The target was a DUF3168 domain-containing protein from Pseudomonas.

Target sequence: MASQFDALMQQADDVLFRTFGEAGGCTYTAPGGAAAPVAVEVIVNRNAQVAGADGLFYTVQFLAELRLHQISPKRDGLLSLPDGRYRLEKPVDSDGLVERWSLLPVR

Starting antibody Fv, numbered sequentially along each chain: VH: QVQLTESGPGLVAPSQSLSITCTVSGFSLTSYDVHWVRQPPGKGLEWLVVIQDDGKTTYNSALKSRLSISKDNSKSQVFLKMNSLQTDDTAMYYCARRAYLDYWGQGTTLTVSS VL: DIELTQSPATLSVTPGDSVSLSCRASQSVDFYLHWYQQKSHESPRLLIKYADSRFSGIPSRFSGSGSGTDFTLSINSVETEDFGMYFCQQNYSDPLTFGGGTKLEIK

Here is the predicted structure of the unmutated complex.
């Protein structure tokens, strides 16, 4: 288990994901096979502004926030959300508890 | 410019071992999976193995006892070894990247003949 | 292993014809089905990923459809450079498997 501080941060994230996350029924499937879908809590921000390596902001059409205690997100993984399915494209950043990824819609 | 290039021995005697190298450029081996696929002359494609960005490997179970894969991330090289070669291992050997094999090398021919 | 059955084995057409190539999986692969073109003495080239998503640089005359077990690659108005072999491939379950191919040839 993480430190006491990490445990408190996970409790705060529990509230944020329940409050701002997508509706229930979201799953993540690892790329490249028959891995079983894993239930996940996810926040998706649309048209998010992200600072690039050059210090300039760019827009990410679909930016997912994923909890690392639930899954280890990987390029080409599949998120199944109430509004459709999305492919993990590019990692954006991580704080060690939550990792943000750009998504591409599929279909 | 994503590029994969295979290099290998060309001709090998039966019962010997194959060692082939896939050299990549335009992407990091720490960010993408690399697969090996072979194609016997005039025939279809057979998947052999993948080495993932984190180094995890998965082998085609039909060939697992004879295959090993490794990589050197700093040299941008993936290495395939196949033991106990027989004539039906004669094929073009390709490396390709990603879950849906978006870029392929030009292939290297292996002929197994006495 | 998931078997992919492609039909027809050979398809003879005149440039300008529109064609459909079939790939049938022995069990559901959801949308984890990809299409490749291979011309004589060349490496395979990705055309369609995840059943219906055209890869970068692929002409719009190529399209894919299907899910589960039945998939179709369509080529609208075949051009002379389109003749060659076409393969489907699944990455739903290990081992990754390919179909036996369809040869598209000039009539």
């Amino acid at each position: 288990m993480a430190s006491q501080f990490d445990a408190l941060m996970q409790q705060a994230d529990d509230v944020l994901f329940r409050t701002f996350g997508e509706a229930g029924g979201c799953t993540y499937t690892a790329p490249g096979g028959a891995a079983a879908p894993v239930a996940v809590e996810v926040i998706v921000n649309r048209n998010a502004q992200v600072a690039g390596a050059d210090g300039l902001f760019y827009t990410v059409q679909f930016l997912a926030e994923l909890r690392l205690h639930q899954i280890s997100p990987k390029r080409d993984g599949l998120l199944s959300l109430p509004d459709g399915r999305y492919r993990l494209e590019k990692p954006v950043d991580s704080d060690g508890l939550v990792e943000r990824w750009s998504l591409l819609p599929v279909r | 410019q994503v590029q994969l290039t295979e290099s290998g021995p060309g001709l090998v005697a039966p019962s010997q071992s194959l060692s082939i190298t896939c050299t990549v450029s335009g992407f990091s081996l720490t960010s993408y999976d690399v697969h090996w696929v072979r194609q016997p002359p005039g025939k279809g494609l057979e998947w052999l193995v993948v080495i993932q960005d984190d180094g995890k490997t998965t082998y085609n179970s039909a060939l697992k006892s004879r295959l090993s894969i490794s990589k050197d991330n700093s040299k941008s090289q993936v290495f395939l070894k196949m033991n106990s070669l027989q004539t039906d291992d004669t094929a073009m050997y390709y490396c390709a990247r990603r879950a849906y094999l978006d870029y392929w090398g030009q292939g290297t021919t292996l002929t197994v003949s006495s | 292993d998931i078997e992919l059955t492609q039909s027809p084995a050979t398809l003879s057409v005149t440039p300008g014809d529109s064609v459909s190539l079939s790939c049938r999986a022995s069990q559901s692969v959801d949308f984890y089905l990809h299409w490749y073109q291979q011309k004589s003495h060349e490496s395979p080239r990705l055309l369609i990923k995840y059943a219906d998503s055209r890869f970068s640089g692929i002409p719009s005359r190529f399209s894919g459809s299907g899910s589960g077990t039945d998939f179709t690659l369509s080529i609208n108005s075949v051009e002379t450079e389109d003749f060659g072999m076409y393969f489907c491939q699944q990455n739903y379950s290990d081992p990754l498997t390919f179909g036996g191919g369809t040869k598209l040839e000039i009539k």

However plausible they seem, the structures and binding effects described here were computed, not measured.

The first variant combined heavy Tyr100His in CDR-H3 with light Tyr92Phe in CDR-L3, and it came out far behind the starting design in the prediction. Heavy Tyr100 had only grazed target Asp76, while light Tyr92 had made a backbone-to-backbone hydrogen bond with target Ala34. Phenylalanine can in principle keep such a bond, but the variant could not be placed reliably on the target, and the old contacts did not explain why.

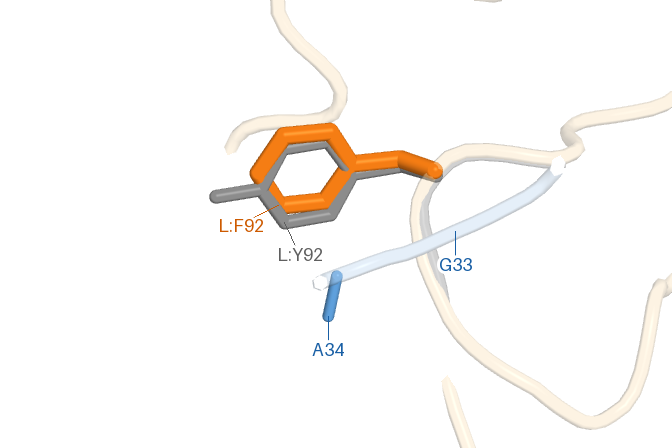
Light Tyr92Phe is overlaid on the earlier pose near target Gly33 and Ala34, with the old side chain gray, the new one orange and the target residues blue. Only one of the repeated predictions is pictured each time, with dashes for its possible hydrogen bonds; the description keeps to bonds found in a majority of the models.

Heavy Tyr32Thr in CDR-H1 and heavy Asp53Ser in CDR-H2 together had a strongly negative predicted effect. The tyrosine had rested against target Arg75, and the aspartate had formed a salt bridge with target Lys74. No dependable pose emerged. Removing both an aromatic surface and a negative charge probably left too little to hold this basic loop.

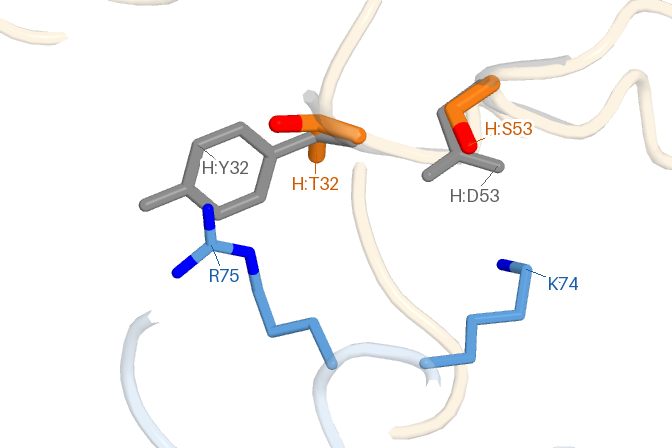
Heavy Tyr32Thr and Asp53Ser are overlaid on the earlier pose beside target Lys74 and Arg75.

With heavy Ala99Asp in CDR-H3 and light Phe31Val in CDR-L1, the next variant fell far behind in the prediction. Its position on the target was uncertain, leaving only the old contacts as a guide. Heavy Ala99 had lain against target Asp76, where another carboxylate might be repelled. Light Phe31 had covered target Leu78 and Arg85, which valine may have been too short to reach.

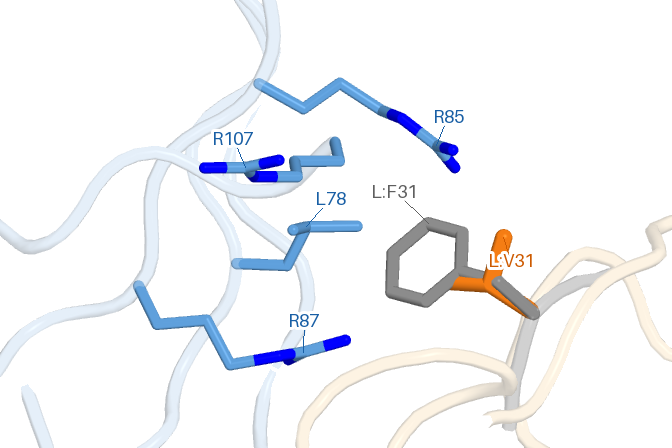
Light Phe31Val is shown with target Leu78, Arg85, Arg87 and Arg107.

Light Phe31Ile, paired with light Ala51Ile in CDR-L2, came out ahead of the starting design in the prediction. Light residue 31 exchanged its contacts with target Leu78 and Arg85 for ones with Val106 and Arg107. Light Ile51 also settled against target Arg107, which the alanine had scarcely reached, and heavy Arg98 gained contact with target Arg75. The isoleucines plausibly offered a nonpolar surface to the valine and to the aliphatic stretch of the arginine. Both mutations were carried forward in the new running best.

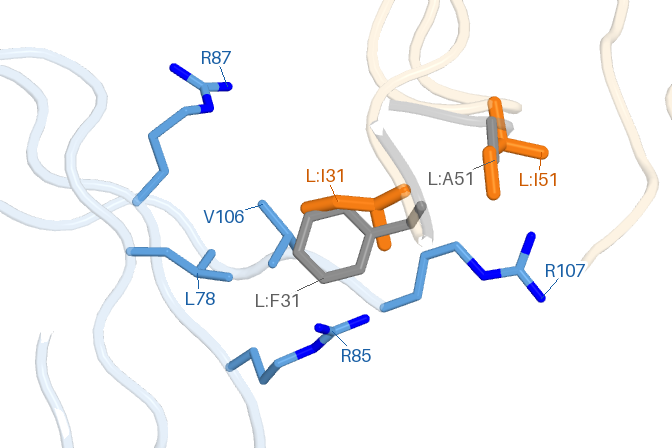
Light Phe31Ile and Ala51Ile appear with target Leu78, Arg85, Arg87, Val106 and Arg107.

The next variant carried heavy Gln52Tyr and Asp54Glu in CDR-H2 along with the reversion light Ile51Ala, and the predicted effect was strongly negative. Heavy residue 52 gave up its hydrogen bond to target Lys74 for a glancing contact with target Pro31 and Gly32, while light residue 51 lost target Arg107. Heavy Glu54 did form a new salt bridge with target Lys74. However, heavy Asp33 now sat near the like-charged target Asp76, and contacts with target Asp76 and Gly33 were lost elsewhere. The new ion pair apparently could not offset these changes.

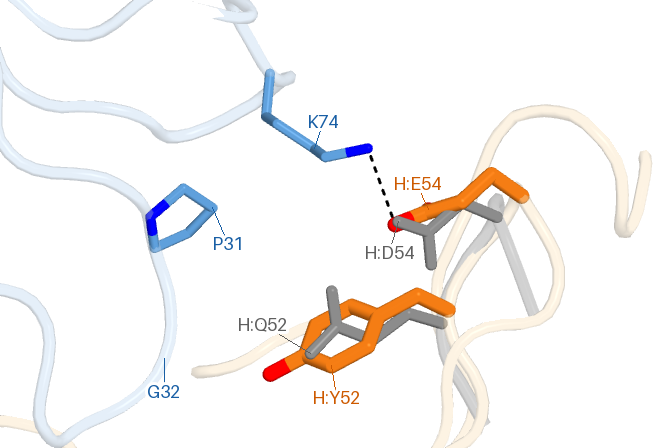
Heavy Gln52Tyr and Asp54Glu are shown near target Pro31, Gly32 and Lys74.

Heavy Tyr32Asp and light Tyr32Asn, one in each chain's first CDR, put the design behind the running best in the prediction. Heavy Asp32 replaced the ring's contact with target Arg75 by a salt bridge, but heavy Ser31 lost its backbone hydrogen bond to that arginine, and heavy Arg98 lost its salt bridge to target Asp76. Light Asn32 only skimmed target Gly33, where the tyrosine had fitted closely. Matching one charge seemed to come at the expense of the surrounding network.

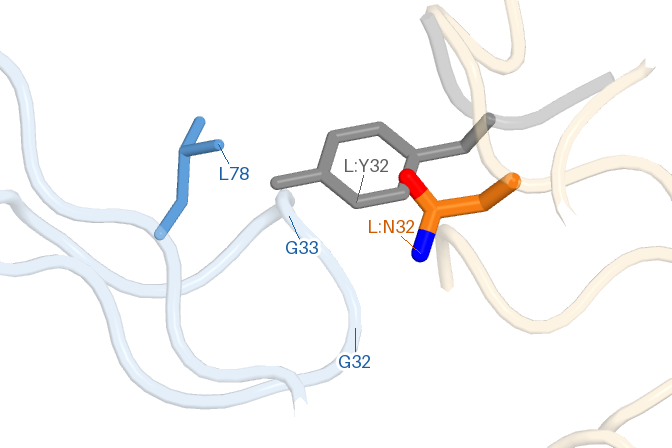
Light Tyr32Asn is drawn with target Gly32, Gly33 and Leu78.

Light Lys49Tyr in the framework and light Asn91Leu in CDR-L3 came out about level with the running best in the prediction. The tyrosine removed a positive charge from beside target Arg87 but made little contact there. The leucine, like the asparagine before it, merely brushed target Gly32 and Gly33. Neither built a substantial new interaction, which may explain the tie, and neither was kept.

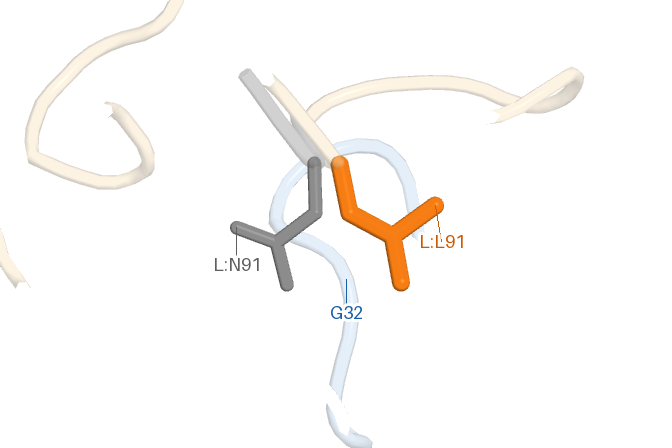
Light Asn91Leu is shown beside target Gly32.

For heavy Gln52Glu with light Tyr32Phe, the predicted effect was positive. Glutamate has nearly the shape of glutamine, and it turned the hydrogen bond with target Lys74 into a salt bridge without adding bulk. Light Phe32, lacking the hydroxyl, traded contact with target Gly33 for a slight touch on target Leu78, while light Tyr92 fitted more closely against target Ala34. The added charge was a plausible source of the gain, although the mutations were not tested separately. Both entered the running best.

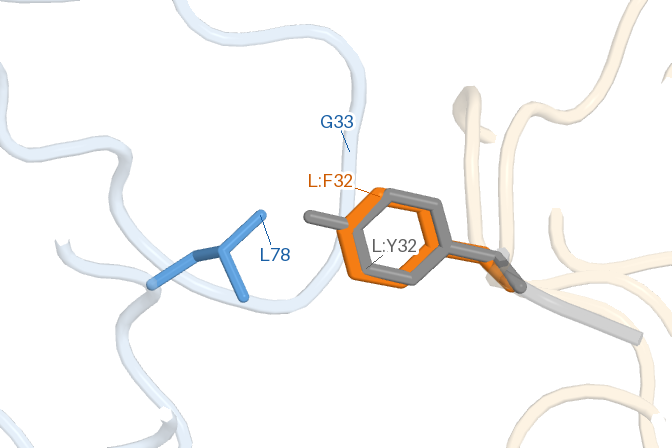
Light Tyr32Phe appears with target Gly33 and Leu78.

Heavy Ser31Arg in CDR-H1 and light Tyr92Pro left the next variant far behind in the prediction. In place of a backbone hydrogen bond to target Arg75, heavy residue 31 now brought a positive charge close to it. The proline kept the backbone bond to target Ala34 but lost the snug fit against it. Heavy Asp54 replaced heavy Asp33 as a partner of target Lys74, and heavy Arg98 and Ala99 no longer pressed against target Asp76. Repulsion may have unsettled the heavy chain's hold on this region.

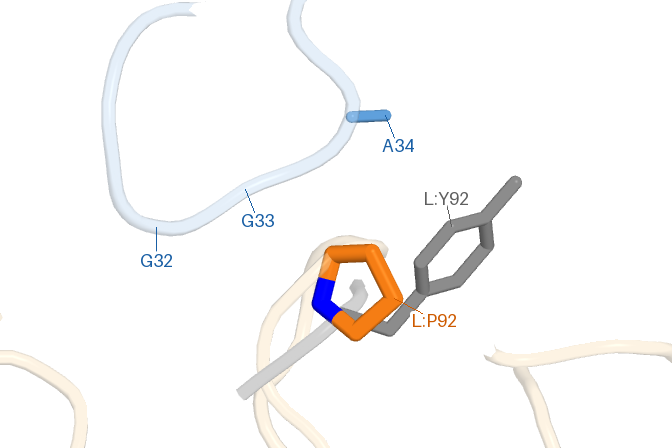
Light Tyr92Pro is shown along target Gly32, Gly33 and Ala34.

A variant combining heavy Ala99Asn, light Asp52Glu in CDR-L2 and light Pro95Ala in CDR-L3 came out ahead in the prediction. Heavy residue 99 left target Asp76 and just reached target Pro31. Light residue 52 stayed at the fringe of target Arg107, light residue 95 had no consistent contact before or after, and light Tyr92 lost its close fit against target Ala34. These contacts did not account for the improvement. All three mutations passed into the running best.

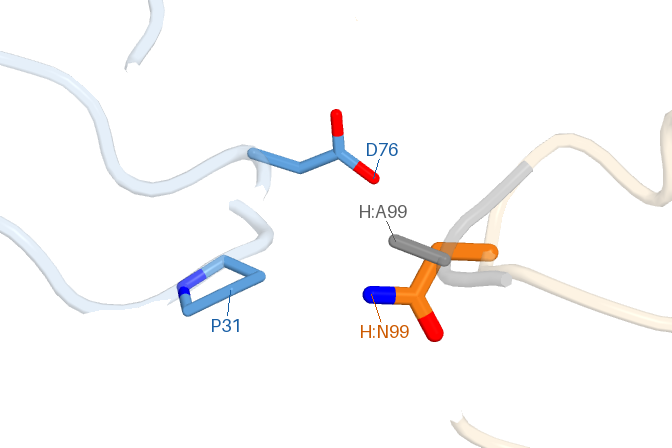
Heavy Ala99Asn is drawn with target Pro31 and Asp76.

Heavy Asn99Ile and Tyr100Arg, together with light Tyr50Glu in CDR-L2, had a negative predicted effect. This was despite several new contacts. Heavy Ile99 lay against target Pro31 and Asp76, and salt bridges joined heavy Arg100 to target Asp76, light Glu50 to target Arg87, and heavy Arg98 to target Glu89. Yet heavy Arg100 also pressed against the positive target Arg87, and heavy Asp33 lost its bridge to target Lys74. Those costs may have outweighed the additions.

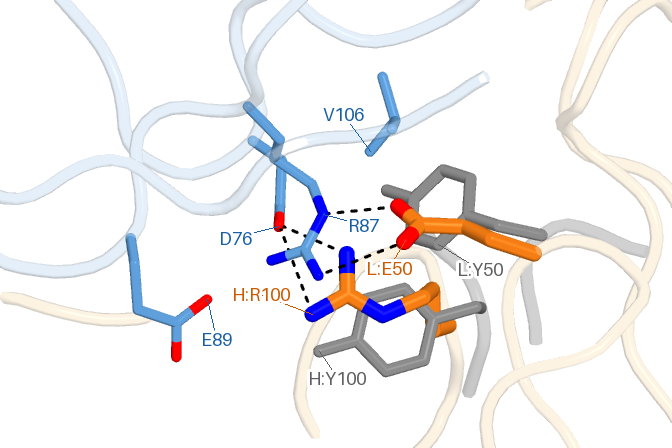
Heavy Tyr100Arg and light Tyr50Glu are shown among target Asp76, Arg87, Glu89 and Val106.

When heavy Asn99Tyr was paired with heavy Tyr100Thr, the variant came out far behind in the prediction. The new tyrosine leaned on target Pro31 and Gly32, while the threonine lost the old ring's faint contacts with target Asp76 and Arg87. Light Phe32 came away from target Gly32 and Gly33, and target Lys74 again switched from heavy Asp33 to heavy Asp54. A bulky ring at heavy position 99 may have competed with the light chain for the glycine loop.

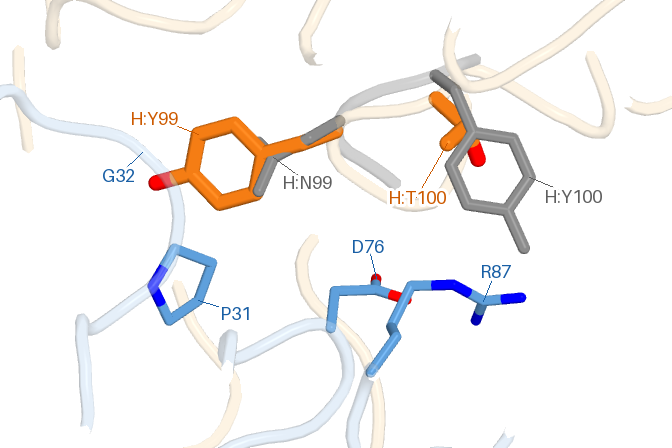
Heavy Asn99Tyr and Tyr100Thr appear with target Pro31, Gly32, Asp76 and Arg87.

The predicted effect of heavy Asn99Asp, heavy Tyr100Met and light Phe32Ala was strongly negative. No trustworthy arrangement of the complex was found. In the running best, light Phe32 had spanned target Gly32, Gly33 and Leu78, a surface that a methyl group could hardly cover. Aspartate at heavy position 99 may also have been repelled by target Asp76, although the individual contributions could not be separated.

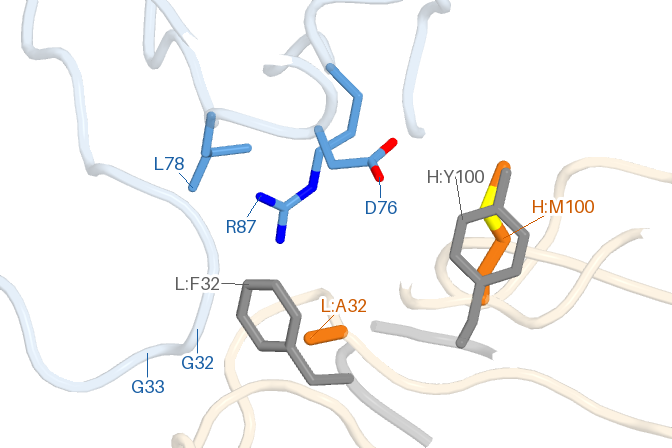
Light Phe32Ala and heavy Tyr100Met are drawn with target Gly32, Gly33, Asp76, Leu78 and Arg87.

Heavy Ser31Asp, heavy Tyr100Lys and light Asp30Gln in CDR-L1 finished far behind the running best in the prediction. This variant also lacked a reliable pose. Neutral glutamine could not preserve the salt bridge from light Asp30 to target Arg85, and the lysine may have brought a like charge toward target Arg87. An acid at heavy position 31 might have been expected to suit target Arg75, but it did not rescue the combination.

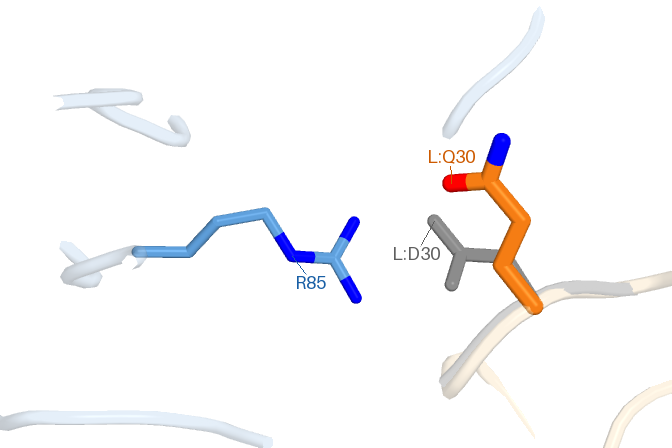
Light Asp30Gln is overlaid on the earlier pose beside target Arg85.

Light Tyr50Trp with light Tyr92Ile had a large negative predicted effect. The tryptophan lay against target Arg87 as the tyrosine had. The isoleucine, however, lost the backbone hydrogen bonds that light Tyr92 had made with target Gly33 and Ala34, and light Phe32 slipped off target Gly32 and Gly33. New contacts from light Glu52 to target Arg107 and from light Asp94 to target Gly33 apparently did not compensate. A beta-branched side chain may have disfavored the backbone arrangement needed to pair with this loop.

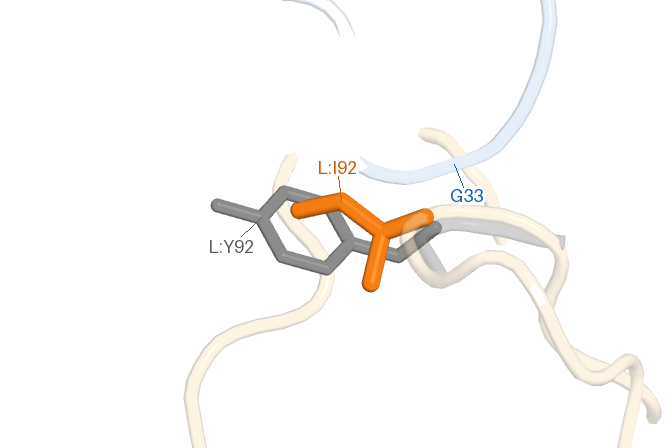
Light Tyr92Ile is shown next to target Gly33.

The best design overall carried heavy Gln52Glu and Ala99Asn with light Phe31Ile, Tyr32Phe, Ala51Ile, Asp52Glu and Pro95Ala. It came out far ahead of the starting design in the prediction, and its interface was modelled with confidence.

Final sequence: VH: QVQLTESGPGLVAPSQSLSITCTVSGFSLTSYDVHWVRQPPGKGLEWLVVIEDDGKTTYNSALKSRLSISKDNSKSQVFLKMNSLQTDDTAMYYCARRNYLDYWGQGTTLTVSS VL: DIELTQSPATLSVTPGDSVSLSCRASQSVDIFLHWYQQKSHESPRLLIKYIESRFSGIPSRFSGSGSGTDFTLSINSVETEDFGMYFCQQNYSDALTFGGGTKLEIK

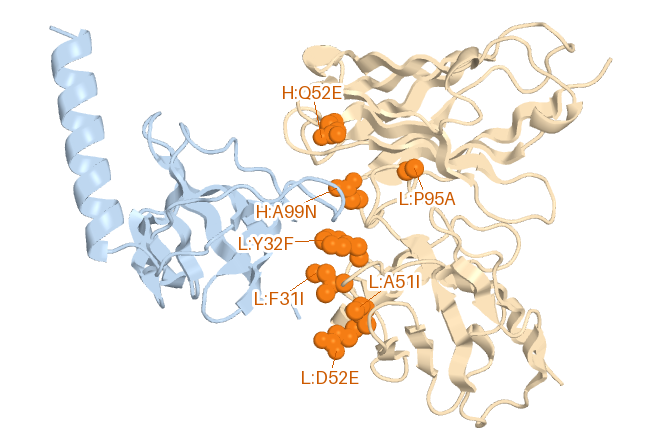
The whole final complex is shown with the target pale blue, the binder pale orange and the side chains that differ from the start as orange spheres.

Taken together, the predictions favored acidic side chains at heavy positions 33, 52 and 53 around target Lys74, and at light position 30 opposite target Arg85. Heavy Ser31 and Tyr32 held target Arg75, heavy Arg98 paired with target Asp76, and the ring of light Tyr50 met target Arg87. Isoleucines at light positions 31 and 51 were favored as a pair near target Val106 and Arg107. The target's glycine loop was best served by phenylalanine at light position 32 and by tyrosine, with its backbone hydrogen bonds, at light position 92.

The predictions disfavored variants that removed the ring at position 32 of either chain, put an acid or a bulky residue at heavy position 99, added positive charge beside target Arg75 or Arg87, or replaced heavy Tyr100 or light Tyr92. Each of these changes came with others, so they marked risks without proving causes. New salt bridges were not favored when they came at the cost of the existing ones from heavy Asp33 to target Lys74 or from heavy Arg98 to target Asp76.